# Redesigning a minibinder for a Flavicella YhcH/YjgK/YiaL family protein

The target is a YhcH/YjgK/YiaL family protein from Flavicella.

Target sequence: MILDKIDNQHLYSNCHPRFKKAFDYINQTDLSEAKLGKHSIDGDEVFGILMEYNTLKEVICKSESHKKYIDIQYMVAGEENVGMTTLVNQKPTTPYNETEDFTFYTLEPLPKLKLKTGYFAIFFPDDIHQTMIQVDYPKKLRKFVIKVLKDEL

Starting binder: GEEEEEEYEEMIEELVELVADYLSEEQKEAIEELVERFPPEDALFAIIAVIKQALFPNVSQESIVEAIAELPDPEEKKEYYRKIKEKIEAKLQ

Backbone model:
Amino acid sequence: MILDKIDNQHLYSNCHPRFKKAFDYINQTDLSEAKLGKHSIDGDEVFGILMEYNTLKEVICKSESHKKYIDIQYMVAGEENVGMTTLVNQKPTTPYNETEDFTFYTLEPLPKLKLKTGYFAIFFPDDIHQTMIQVDYPKKLRKFVIKVLKDEL
Amino acid sequence: GEEEEEEYEEMIEELVELVADYLSEEQKEAIEELVERFPPEDALFAIIAVIKQALFPNVSQESIVEAIAELPDPEEKKEYYRKIKEKIEAKLQ
């Protein structure tokens, strides 16, 4: 897992061949004013989802992992807590959903980090993550989630 | 306006009444807090995300949020509500 301010994006641009396109899109797009929903960046290899939602109590937020895509989650406005652990041998609550690219887990409480305005997180396939968690109470936020195809084919 | 807010308030009441017996205490508390803190339209769609994930365990909250985000027209959002209510009614039958 990576969590850093957007000004440090250059430290991570070479971690994957498609990361530069993802960060360039964040730099070149006014995400505070952009249209909600899907943003095509490079077909199915790189795309973004601009969303707004209300944060919730941790206990009702799901923990998940992805196999096909790497997540770059950029906080445009607001904040949430993110629970995080490494996938080792945790048993899924549900089988991998190949259509939507997720697996769910029911876990003991995870360590939390705050994802706030101007920060991004990167979740690789071995990063079990629990997002949408309120910091103190429910608040609306605006977040851009970029899906980066893991395989270089 | 006030008329739109009342419409969304009625939609919340209808949906919560429909599903109340199927929610955990934590889910009920989350819904109450959403109603208390947000305008009715925002509360409704946040509540739909909570309820849908509670009743349909193979759906991520992010995918629900994404689906709603791709409906920019208020009438499309209201039609989404009607479709979800029908799916919930069918599941509870």

Every structure and binding outcome here is predicted by computer, and none is measured.

## Helix 2 and the loop after it

The first mutant carries Glu33Pro, in the binder's helix 2, and its predicted affinity is lower. Proline rests against the target's Pro138 as glutamate did, but the binder's Arg37 loses touch with that residue. Proline lacks a backbone NH and may distort the helix. The starting design remains the template.

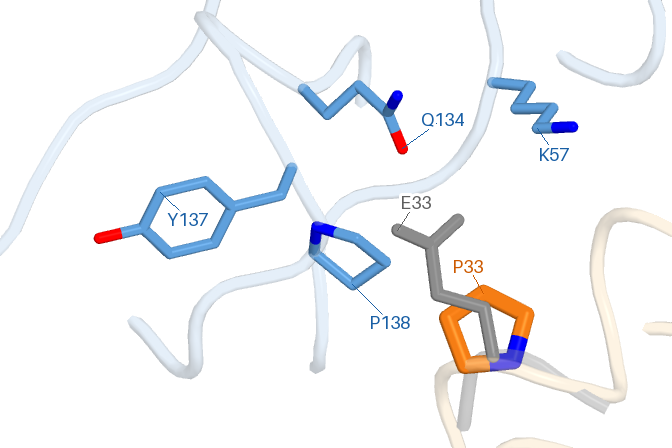
Glu33Pro near the target's Lys57, Tyr137 and Pro138, with the old side chain gray, the new one orange and target residues blue. Each close-up shows one of several predicted models, with close polar atoms joined by dashes; the description keeps to bonds found in a majority of the models.

With Phe38Met, in the following loop, predicted binding is essentially unchanged. Phenylalanine lies against the target's Asn54, Pro138 and Lys139, while methionine misses Lys139. A flexible hydrophobic chain seems an adequate substitute for the ring, but it is not adopted.

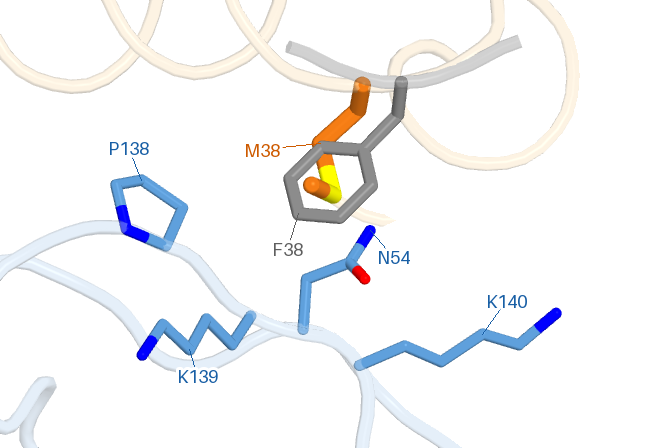
Phe38Met beside the target's Asn54, Pro138, Lys139 and Lys140.

## Helices 1 and 5

Pairing Val19Ala in helix 1 with Tyr80Phe in helix 5 leaves predicted affinity about where it was. Neither position holds a lasting contact with the target, before or after, which probably explains the indifference. The template stays.

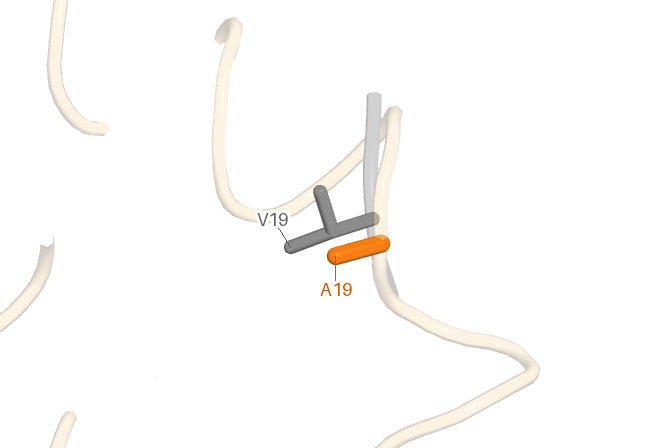
Val19Ala, with no target residue near enough to draw.

## Across helices 2, 3 and 4

The mutant with Glu26Arg in helix 2 and Gln61Leu in helix 4 is expected to be a much weaker binder and is dropped. Glutamate leaned on the target's Val59, whereas arginine finds no stable partner. Leucine keeps glutamine's contact with the target's Met132. The binder also loses Glu29's salt bridge to the target's Lys57 and the packing of Leu34 and Ala46 on the target's Asn54. Either mutation could be responsible.

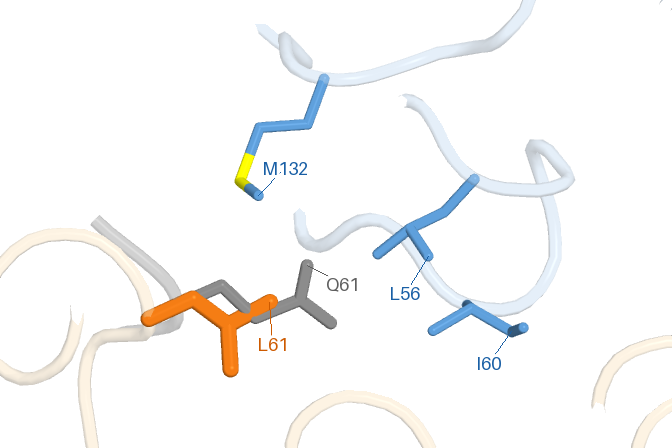
Gln61Leu among the target's Leu56, Ile60 and Met132.

Combining Asp42Val in helix 3 with Asn58Arg in the next loop sharply reduces predicted binding. Aspartate formed a salt bridge with the target's Lys140, and asparagine only grazed its Thr94, Asn97, Phe102 and Phe104. The mutant cannot be placed reliably on the target and is discarded. Losing the charge pair is a plausible cause, as is crowding by arginine.

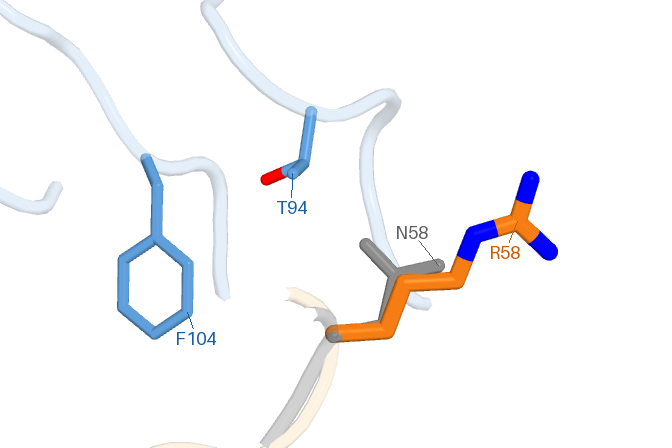
Asn58Arg near the target's Thr94 and Phe104.

The modelled interaction gets far weaker with Phe38Gly and Gln61Pro together. Glycine gives up the ring's packing on the target's Asn54, Pro138 and Lys139, and the binder's Leu34 and Ala46 leave Asn54 too. Proline still touches the target's Met132. Since methionine was tolerated at 38, that position may simply need bulk, although proline could also disturb helix 4. Neither mutation is kept.

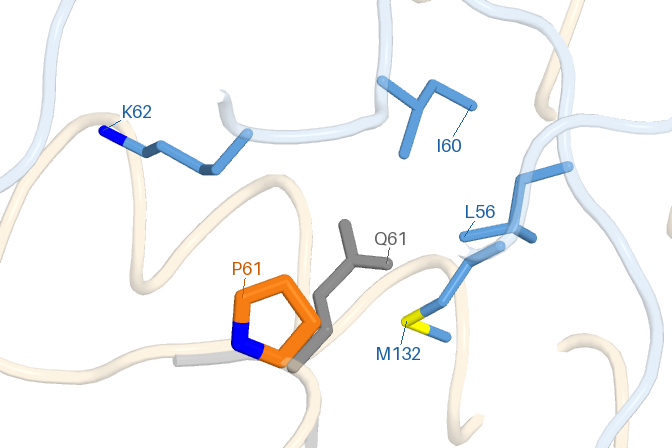
Gln61Pro with the target's Leu56, Ile60, Lys62 and Met132.

Arg37Phe in helix 2, together with Gln61Val, makes little difference to predicted affinity, so the template holds. Phenylalanine covers the target's Tyr137 and Pro138 as arginine did, suggesting that packing matters more than charge there. Valine still meets the target's Met132, as leucine and proline did, so that contact alone cannot explain the differing outcomes.

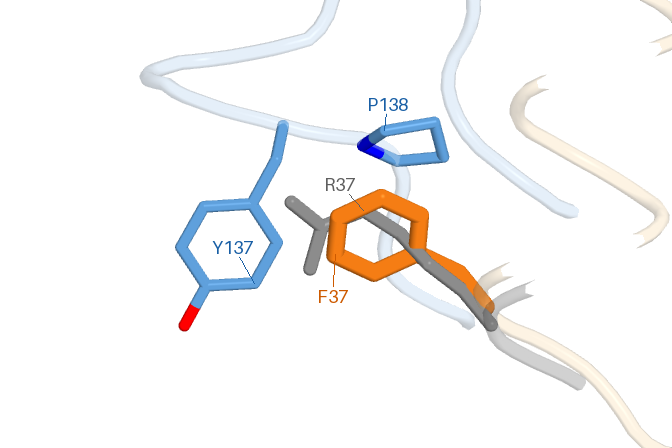
Arg37Phe against the target's Tyr137 and Pro138.

For Gln27Ser in helix 2 plus Glu66Lys in helix 4, predicted binding is about the same, and neither is retained. Serine, like glutamine, only brushes the target's Ile60. Lysine takes over glutamate's packing on the target's Ile49, probably because both offer a stretch of hydrocarbon despite their opposite charges.

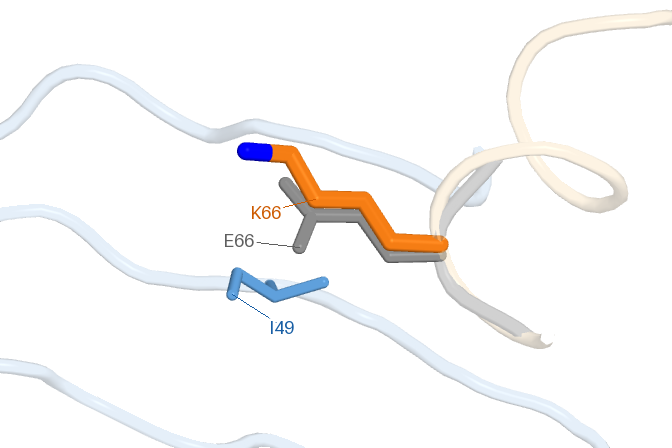
Glu66Lys next to the target's Ile49.

Predicted affinity falls when Leu34Glu in helix 2 joins Ala46Val in helix 3. Leucine packed on the target's Asn54 and Leu56. Glutamate hydrogen-bonds to Asn54 but abandons Leu56, which valine now reaches in addition to alanine's old partner, Asn54. A charge may be unwelcome beside this hydrophobic spot, or valine may be too bulky. The mutant is set aside.

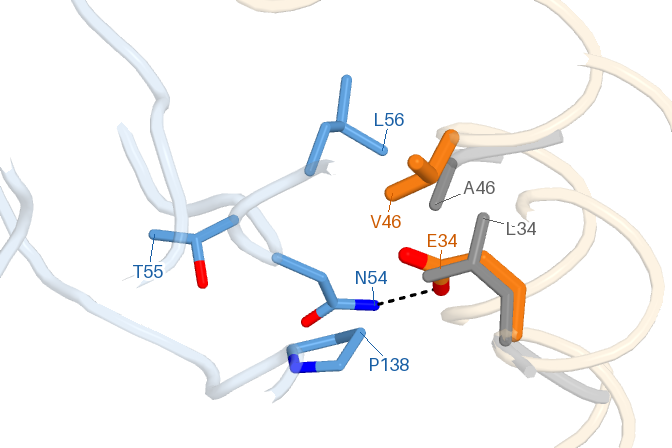
Leu34Glu and Ala46Val around the target's Asn54, Leu56 and Pro138.

Val59Ile, in the binder's loop before helix 4, and Val65Ala, within that helix, leave the modelled interaction roughly as strong as before. Isoleucine, like valine, only skims the target's Phe102 and Phe104, adding a faint touch on its Lys62. Alanine holds the target's Met51 but loses its Tyr53, a contact that appears dispensable in this pairing. The template is unchanged.

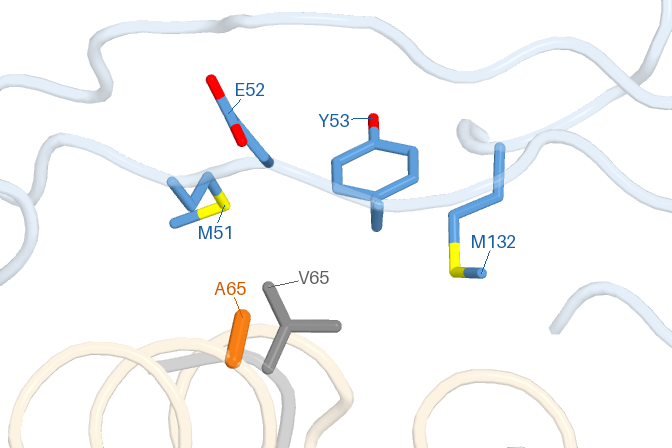
Val65Ala facing the target's Met51, Tyr53 and Met132.

Leu34Ser with Gln53Asp, in helix 3, gives reduced predicted binding and goes no further. Aspartate adds a salt bridge to the target's Lys62, on which glutamine only packed. Serine, however, loses the target's Asn54 and Leu56, and the binder's Val50 also leaves Leu56. Both polar replacements of Leu34 accompany a decline, hinting that hydrophobic cover matters, though neither is tested alone.

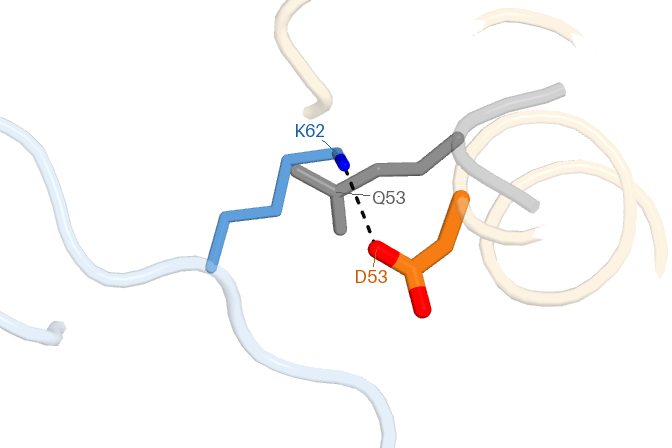
Gln53Asp by the target's Lys62, with the old binder laid onto the new pose.

## Around the target's Asn54, Lys57 and Ile60

Glu33Arg alone yields a far lower predicted affinity and is rejected. Glutamate rested on the target's Pro138, but with arginine no trustworthy bound arrangement emerges. In several other mutants Glu33 pairs with the target's Lys57, so a positive charge here may be repelled.

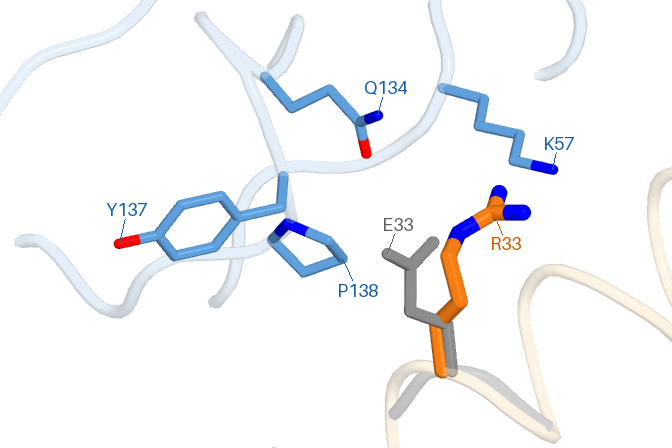
Glu33Arg near the target's Lys57, Tyr137 and Pro138, with the mutant laid onto the earlier design's pose.

Ala46Ser, in helix 3, makes the modelled interaction stronger. Alanine merely packed on the target's Asn54, whereas serine hydrogen-bonds to it. The small hydroxyl probably satisfies the amide without crowding it. Although the binder's Pro57 loses its backbone hydrogen bond to the target's Lys62, this mutant becomes the template.

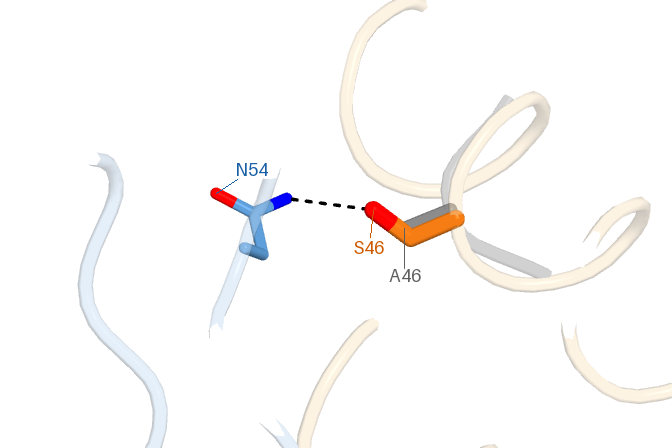
Ala46Ser beside the target's Asn54.

## Helices 2 and 4

Adding Gln27Tyr in helix 2 and Ser63Lys in helix 4 improves predicted binding over the Ser46 template. Tyrosine packs on the target's Ile60, as glutamine does in that template, but offers a broader surface. Lysine lies against the target's Glu100, which serine hardly reached, and their opposite charges may help. The binder's Gln53 also gains a hydrogen bond to the backbone of Ile60. The mutations' shares cannot be separated, and both enter the template.

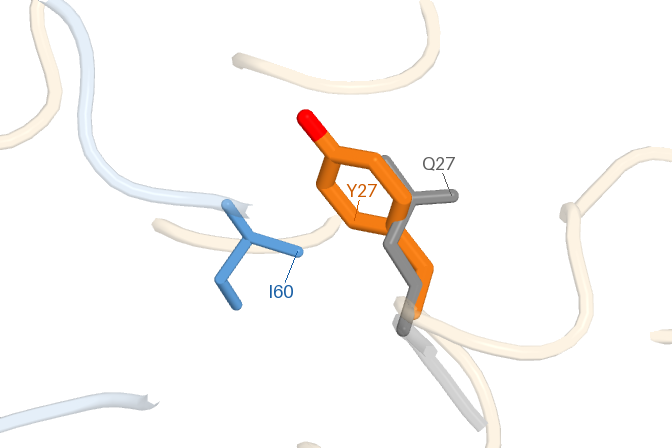
Gln27Tyr against the target's Ile60.

On that background, Ala30Met in helix 2 and Glu62Gln in helix 4 raise predicted affinity. Alanine scarcely met the target's Ile60, while methionine spreads across its Leu56, Lys57 and Ile60. Glutamate had a salt bridge to the target's Lys143 but sat close to its like-charged Glu64. Glutamine gives up both, hydrogen-bonds to the target's Thr131 and packs on its Met51. Meanwhile the binder's Glu33 replaces Glu29 as the partner of Lys57. Fuller packing, relieved repulsion or both could explain the gain, and the pair is kept.

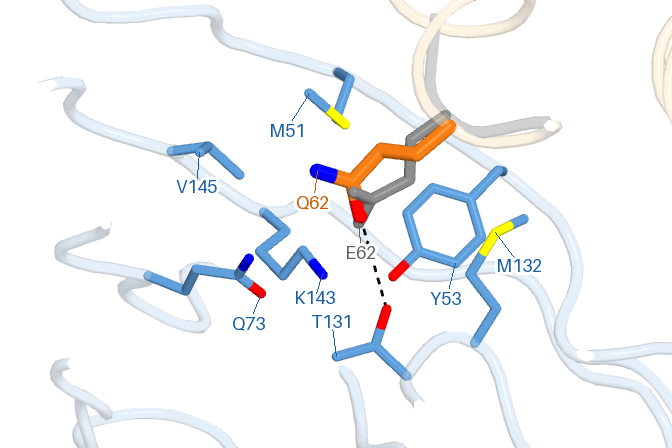
Glu62Gln among the target's Met51, Thr131, Met132 and Lys143.

## What this target wants from a binder

The best design combines Gln27Tyr, Ala30Met, Ala46Ser, Glu62Gln and Ser63Lys. It has a confidently modelled interface and is expected to be a far stronger binder than the starting design.

Final binder: GEEEEEEYEEMIEELVELVADYLSEEYKEMIEELVERFPPEDALFSIIAVIKQALFPNVSQQKIVEAIAELPDPEEKKEYYRKIKEKIEAKLQ

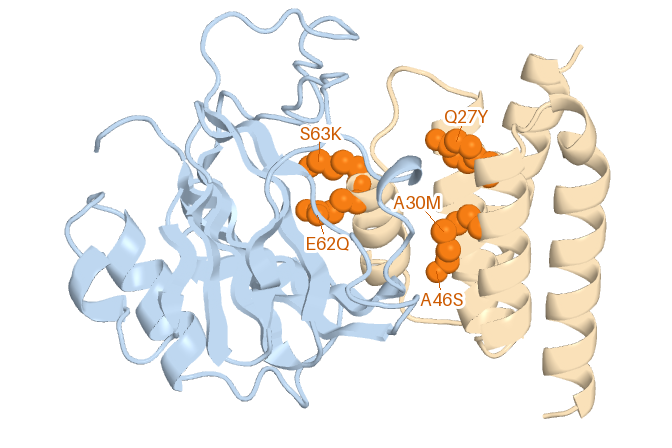
The final complex, with the target pale blue, the binder pale orange and side chains that differ from the start as orange spheres.

The predictions favor hydrophobic cover over the target's Leu56 and Ile60, supplied by the binder's Tyr27, Met30, Leu34 and Val50. They also favor substantial side chains at binder positions 37 and 38, around the target's Pro138, and a small hydrogen-bonding residue at 46, facing its Asn54. Of the retained mutations, only Ala46Ser is tested alone.

The preferred design places acidic residues at 33 and 42, opposite the target's Lys57 and Lys140. Its helix 4 offers neutral, polar Gln62 to the target's Thr131 and Lys63 to its Glu100, while positions 65, 66 and 69 pack on the target's Met51, Ile49 and Leu36.

The predictions argue against proline or arginine at binder position 33. With less certainty, because these mutations came in pairs, they also disfavor polar residues at 34, glycine at 38, arginine at 26 or 58, valine at 42 or 46, aspartate at 53, and leucine or proline at 61.